The surface this binder covers is a short helix and its flanking loops on the BRCT domain of Caenorhabditis elegans hsr-9. It offers nonpolar side chains, exposed backbone groups and arginines, and a 93-residue minibinder lies across it. Every structure here is a prediction, and every verdict on binding is computed from those structures rather than measured.

Target sequence: IGKNIFTGKVFMLTSANRSNSASVPSMFKKKNLMNFITQNGGIVTEQLNSFQERYSNYEPLLISDTYYRTHKYLAALARGVPCVNNTWLQACGEQGKCVDYTDYVL

Starting binder: SDASLDQLAEISDIFKERVEKHANKKERRDVGIVAGLLKKALDAKKKGKKPMSKKKAKKVKKFRKKAKGYPQLVRNFAIFAKAVLETLGLSNN

A model of the two together, with the target as the first chain:
Amino acid sequence: IGKNIFTGKVFMLTSANRSNSASVPSMFKKKNLMNFITQNGGIVTEQLNSFQERYSNYEPLLISDTYYRTHKYLAALARGVPCVNNTWLQACGEQGKCVDYTDYVL
Amino acid sequence: SDASLDQLAEISDIFKERVEKHANKKERRDVGIVAGLLKKALDAKKKGKKPMSKKKAKKVKKFRKKAKGYPQLVRNFAIFAKAVLETLGLSNN
Repeated sequence: IGKNIFTGKVFMLTSANRSNSASVPSMFKKKNLMNFITQNGGIVTEQLNSFQERYSNYEPLLISDTYYRTHKYLAALARGVPCVNNTWLQACGEQGKCVDYTDYVL
Repeated sequence: SDASLDQLAEISDIFKERVEKHANKKERRDVGIVAGLLKKALDAKKKGKKPMSKKKAKKVKKFRKKAKGYPQLVRNFAIFAKAVLETLGLSNN
């Protein structure tokens, strides 16, 4: 059963500018990743405090294309939110299920 | 965009709060020493002063290596400490 594979998960995406560069495949562009997440039952937020407030009962994930010294990434580390490479989302789509993200942790 | 000096200080406070709540006595002591050094360096950098001596930067780097044997919260703090040193121009690694 592959529908709603991200039910119960809340996501924050970072590195939008890098994801929009001409060299990045269109599937890794921020808008396409957001659509993939929401079409499969996941929630996307732009606010770090939403992980602990509005969506406190959800499993939080930060999605990034690389390591950065960004506020979002470092704040996620401090809050214990796993930081996962965006290729994990591609793997989930290819396999039709929510695969284990351990090997994609940044 | 890269975190500002004020954002780094805010994140340091979040780490300290979580370490006080969830870490053991040894971890709290080790993190507390390094967090103090990082906050003083961030404050000094904001004032246009030298952020920390090479001796203190080496102490932070030594902690980062020791932290590999600690739980995830402390390992995450070590990654944060690296980011602070890089922002301050104190990391060669």

In the binder's first helix, Q7, I11, I14 and F15 cover target H71, L74, A75, L77 and A78, while R18 hydrogen-bonds to the backbone of that alanine. From the fourth helix, N76 and I79 meet target L77, and A83 meets target L74 and R69. That arginine also engages binder D2, A3, E86 and T87.

Each design makes replacements in the template, meaning the best binder so far, and is compared with it. Residues belong to the binder unless identified as the target's.

Problem. Is Q7R+F15L a good idea or a bad idea for binding?

Solution. A bad idea; predicted binding drops. R7 rests against target H71 as the glutamine does. The F15 ring spans target L77 and A78, whereas the smaller leucine reaches only A78. Lost nonpolar coverage is a plausible cause, though the replacements are not tested separately.

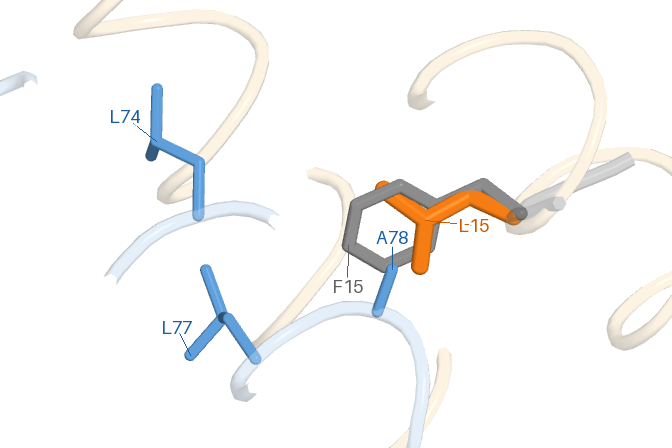
F15L is shown near target L74, L77 and A78, with the old side chain gray, the new one orange and target residues blue. Dashes in these pictures mark polar contacts in a single prediction; the discussion ignores those that don't recur across predictions.

Problem. Relative to the template, is S1E a tighter or a looser binder?

Solution. Looser, by prediction. Serine and glutamate both only graze target T70 and H71, so the added charge finds no partner. R18 even gains a hydrogen bond to the backbone of target R79, and the contacts leave the decline unexplained.

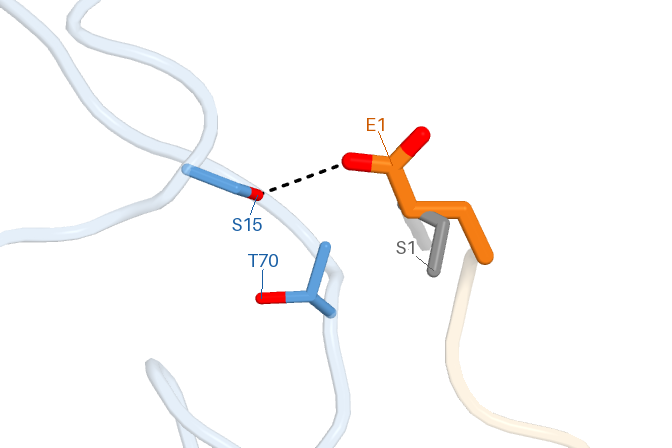
S1E is shown with target S15 and T70.

Problem. Imagine a binder that differs from the template only by D2E+R18D. How does its affinity compare?

Solution. Its predicted affinity is lower. E2 preserves the salt bridge to target R69. D18, however, gives up arginine's hydrogen bond to the backbone of target A78 and its contact with target R79. Aspartate is short and cannot donate a hydrogen bond to a carbonyl, making it the likelier culprit.

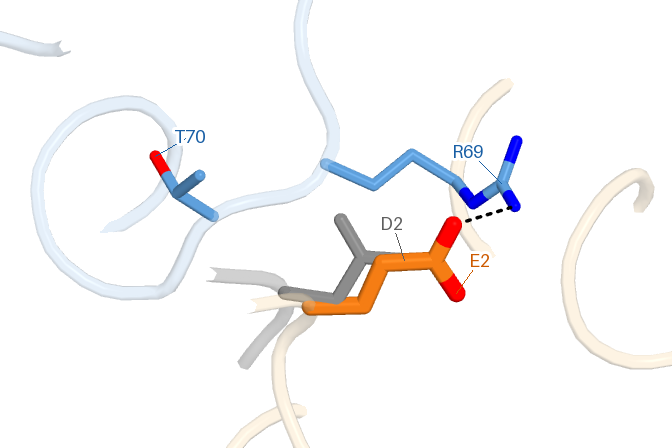
D2E is shown with target R69 and T70.

Problem. Does Q7L+I79Y reduce affinity for the target?

Solution. Yes, modelled affinity decreases. L7 still meets target H71, and Y79 extends beyond target L77 to R69, Y73 and L74. Although S4 and L8 pick up target H71, D2 loses its salt bridge to target R69, and A3 its backbone hydrogen bond there. The bulky ring may gain its contacts by unsettling the binder's N-terminus.

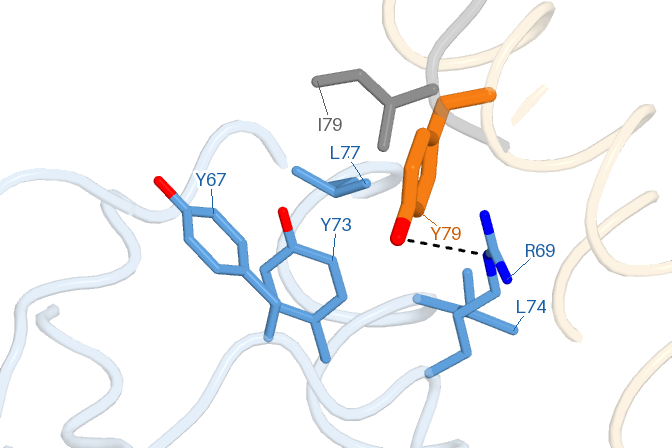
I79Y is shown among target Y67, R69, Y73, L74 and L77.

Problem. What happens to affinity when R18I+F80M is introduced?

Solution. Predicted affinity falls sharply, and the binder can no longer be placed reliably on the target. Isoleucine cannot reproduce the side-chain hydrogen bond from R18 to target A78. F80 only brushes target L74, so its ring may mainly support the binder's own fold. Either replacement could be responsible.

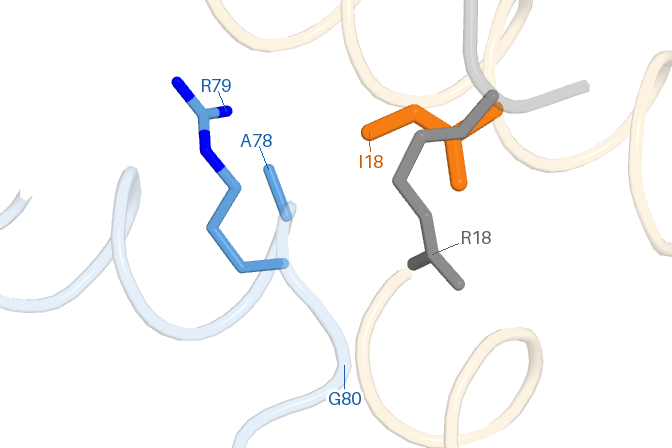
R18I is shown with target A78, R79 and G80.

Problem. For binding, is F15V+E86Q a good idea or a bad one?

Solution. A bad one, with weaker binding predicted. V15 keeps target A78 but falls short of L77. Q86 still lies against target R69 but, being neutral, forms no salt bridge. Both losses may matter, and a new hydrogen bond from N76 to the backbone of target V81 apparently fails to compensate.

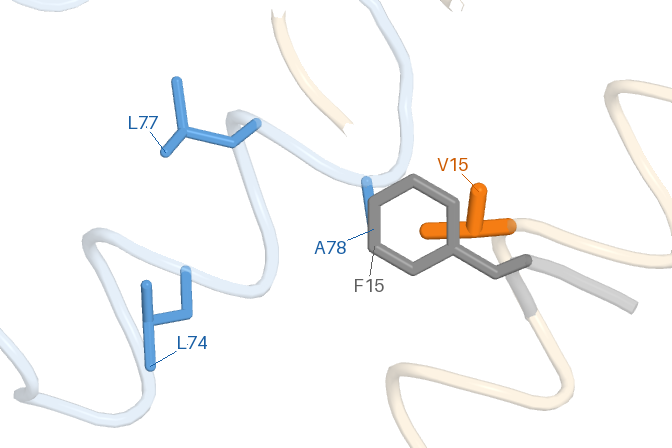
F15V is shown with target L74, L77 and A78.

Problem. Does F15L+T87W bind more tightly or more loosely than the template?

Solution. More loosely, in the prediction. Leucine again misses target L77. Tryptophan forfeits the hydrogen bond from T87 to target R69 and finds no lasting contact of its own. A83 and E86 also lose their close fit against that arginine, and I11 leaves target H71, suggesting that both helices sit less snugly.

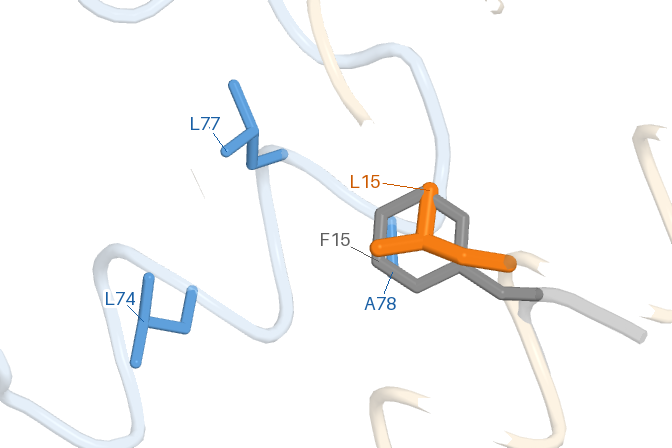
F15L is shown beside target L74, L77 and A78.

Problem. Suppose the only difference from the template is A23G. How does affinity compare?

Solution. Computed affinity is higher, and A23G enters the template. This loop position has no persistent contact with the target as either residue. Elsewhere, S1 gains a backbone hydrogen bond with target H71, and D2 now leans on and hydrogen-bonds to target Y67, while the D2 and E86 salt bridges to target R69 disappear. Glycine's flexibility may let the helices settle differently, but that is an inference.

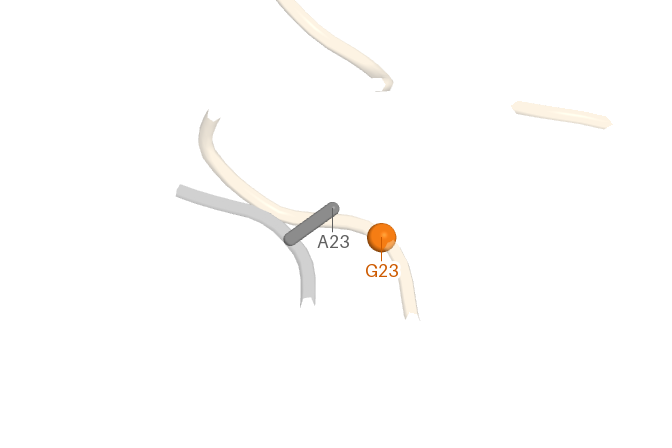
A23G is shown with no target residue close enough to draw.

Problem. Does L8Y+R18N weaken binding?

Solution. Yes, predicted affinity decreases greatly. Y8 presses against target L74, which leucine hardly reaches, but F80 loses its contact there. In this template, R18 lies along target R79 and hydrogen-bonds to the backbone of both A78 and R79; the shorter asparagine retains only the A78 bond. The bond from S1 to target H71 also goes, so several small losses may be adding up.

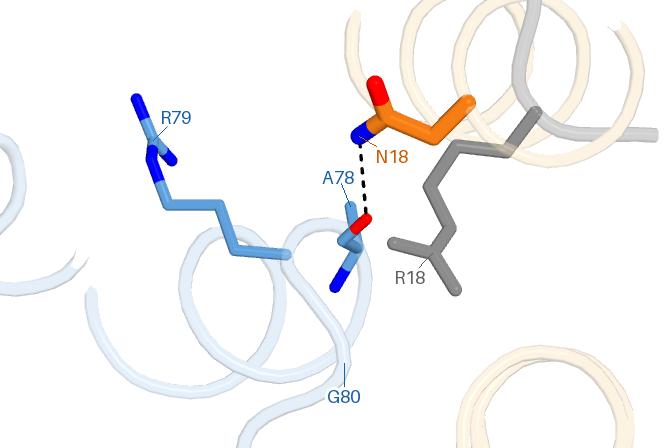
R18N is shown with target A78, R79 and G80.

Problem. What happens to affinity with R18N alone?

Solution. Predicted affinity falls, though less than with L8Y alongside. The amide can still donate a hydrogen bond to target A78, but contact with target R79 is gone. S1 and D2 release target H71 and Y67 as the salt bridges to target R69 return. In this setting, asparagine appears to be only a partial substitute.

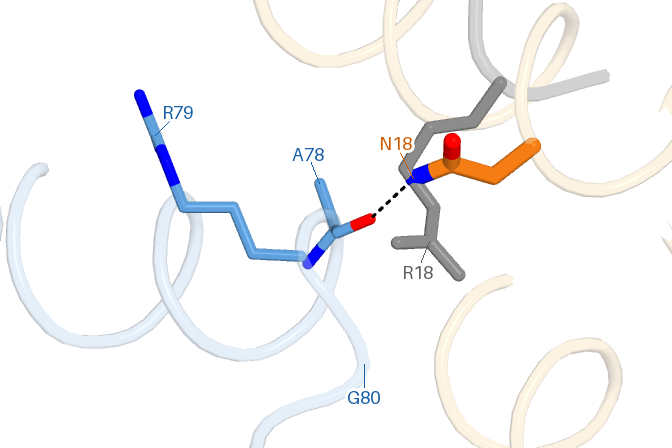
R18N is shown beside target A78, R79 and G80.

Problem. Is R18N+D30E a good or a bad idea for binding?

Solution. A bad idea, as modelled binding drops. N18 again holds target A78 without reaching R79. Position 30, in the second helix, stays off the interface with either acidic side chain. The result resembles R18N alone, with no sign that D30E helps.

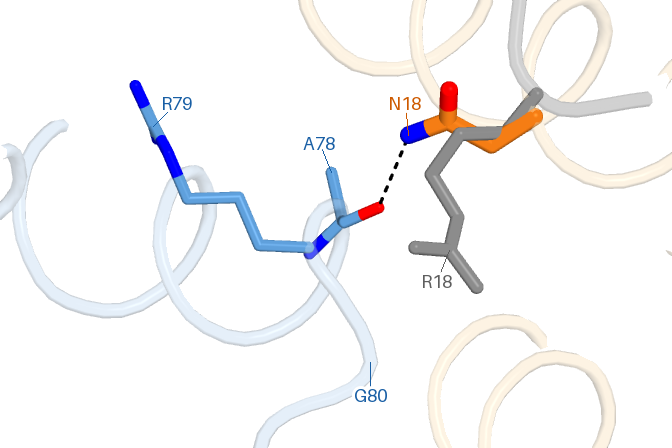
R18N is shown near target A78, R79 and G80.

Problem. Compared with the template, is L8Y a tighter or a looser binder?

Solution. It is predicted to be looser. Tyrosine gains contact with target L74, and the salt bridges to target R69 return, but S1 and D2 lose their hold on target H71 and Y67. The larger ring may shift the start of the helix. Each half of L8Y+R18N is thus unfavorable by itself in this template.

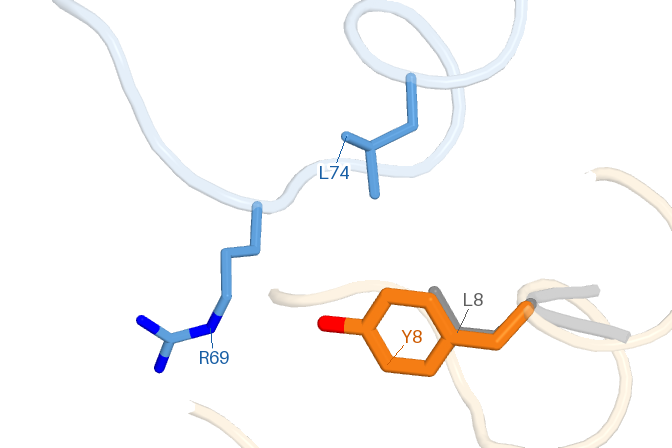
L8Y is shown with target R69 and L74.

Problem. Imagine the template with just I14V. How does its affinity compare?

Solution. Predicted affinity is roughly unchanged, and the template keeps isoleucine. Valine is one carbon smaller but is likewise branched and nonpolar, and it still meets target A78. The extra carbon seems dispensable here.

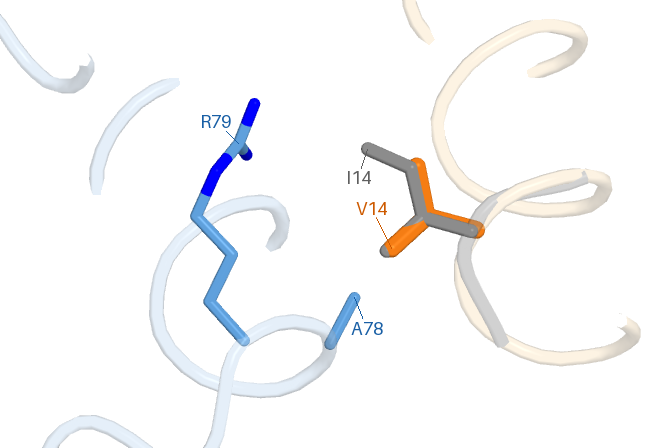
I14V is shown with target A78 and R79.

Problem. Does F15M+R18N reduce affinity?

Solution. Yes, computed affinity decreases. Flexible methionine reaches target A78 but does not replace the ring's contact with L77, while N18 lets go of target R79. Since R18N alone is already unfavorable here, methionine's share is uncertain.

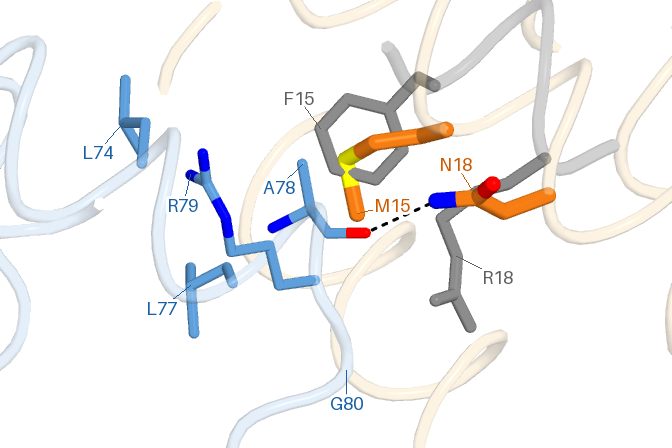
F15M+R18N is shown with target L74, L77, A78, R79 and G80.

Problem. What does introducing S1E+I79T do to affinity?

Solution. Affinity is predicted to fall. E1 lacks the backbone hydrogen bond that S1 makes with target H71, and D2 moves from target Y67 to R69. T79 still meets target L77, but offers that leucine a smaller, more polar partner. S1E is also unfavorable in the starting binder, so threonine need not be the cause.

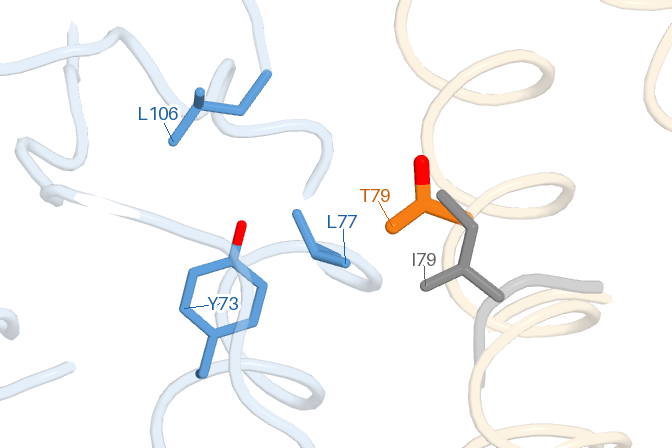
I79T is shown with target Y73, L77 and L106.

Problem. Good idea or bad idea for binding: L8F+F15H?

Solution. Bad idea; expected binding drops. F8 gains contact with target L74 as F80 loses it, so the rings may compete for the same surface. H15 is aromatic, but smaller and more polar than phenylalanine, and touches target A78 without L77. Their separate effects are unresolved.

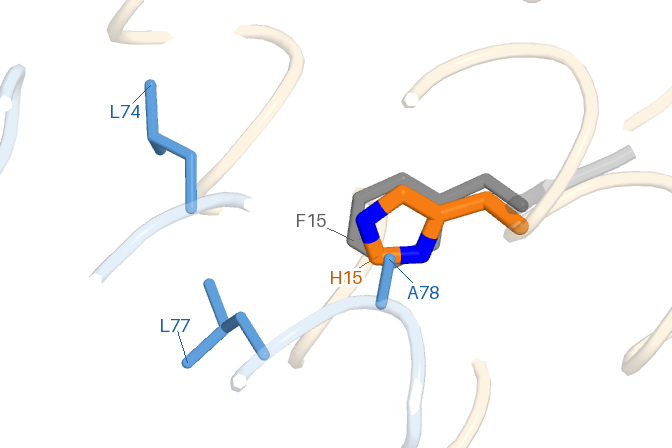
F15H is shown with target L74, L77 and A78.

Problem. Is the R18N+K45E variant a tighter or a looser binder than the template?

Solution. Tighter, by prediction, and both replacements are carried forward. N18 keeps only its bond to target A78, as before. D2 trades target Y67 for a salt bridge with R69, and Q72 gains contact with target P82. Because R18N alone is unfavorable in the same template, the comparison points to K45E, at least in this pairing. Yet neither lysine nor glutamate at this second-helix position holds the target. Reversing the charge might help the fold, or suit the arginines on the target's surface from a distance.

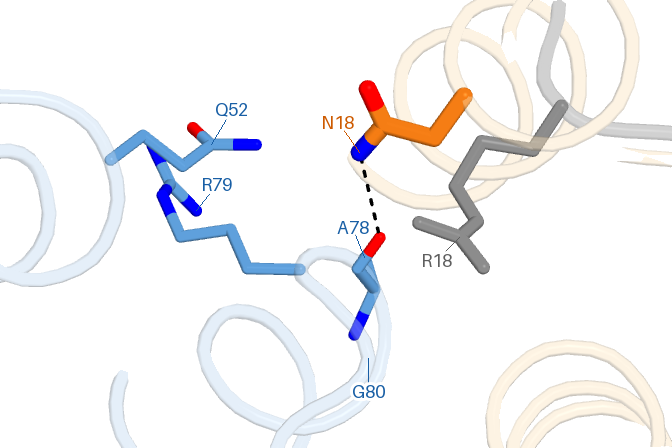
R18N is shown with target Q52, A78, R79 and G80.

Problem. Picture a binder differing from the template only by S12Y+I33E. How does its affinity compare?

Solution. Predicted affinity is higher, and both replacements join the template. Neither position makes lasting contact with the target before or after. I14 gains target R79 and K82 gains target Y67, while F80 leaves target L74. An adjustment of the helices or the added negative charge could contribute, but the contacts do not settle why, and neither replacement can be credited alone.

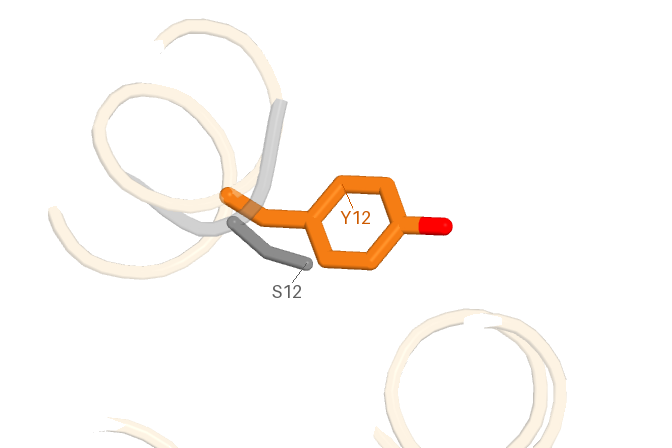
S12Y is shown with no target residue near enough to draw.

The best design overall carries S12Y+R18N+A23G+I33E+K45E. It is predicted to bind far better than the starting binder, and its interface is modelled with confidence.

Final binder: SDASLDQLAEIYDIFKENVEKHGNKKERRDVGEVAGLLKKALDAEKKGKKPMSKKKAKKVKKFRKKAKGYPQLVRNFAIFAKAVLETLGLSNN

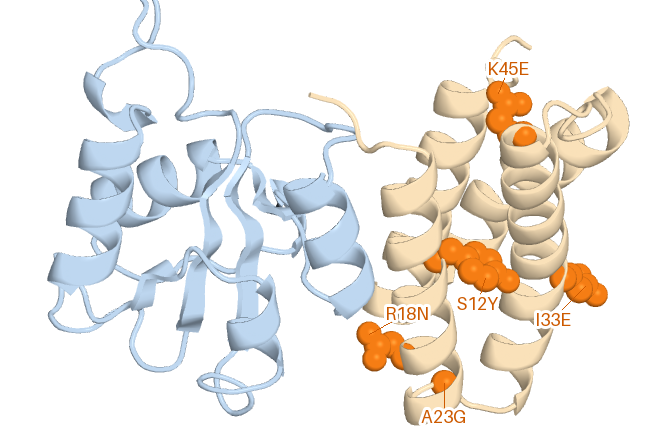
The whole final complex is shown with the target pale blue, the binder pale orange and the side chains that differ from the start as orange spheres.

The predictions favor nonpolar coverage of the target's short helix: I11 against target H71, L74 and A75, isoleucine or valine at 14 against target A78, and I79 and A83 beside target L77 and L74. They favor phenylalanine at 15, where every alternative loses target L77, although each is tested alongside another replacement.

Around that center, they favor hydrogen-bond donors for the target's backbone: N76 for target L77 and V81, and arginine at 18, or asparagine when accompanied by K45E, for target A78. Acidic D2 and E86 and the hydroxyl of T87 suit target R69, though salt bridges alone do not track the outcomes.

The predictions discourage glutamate at 1 and tyrosine at 8. With less certainty, they also discourage phenylalanine at 8, aspartate or isoleucine at 18, and bulky rings at 79 or 87. Every predicted gain involves a position away from the interface, so the favored approach is to preserve the contact surface while varying the loop and helices that support it.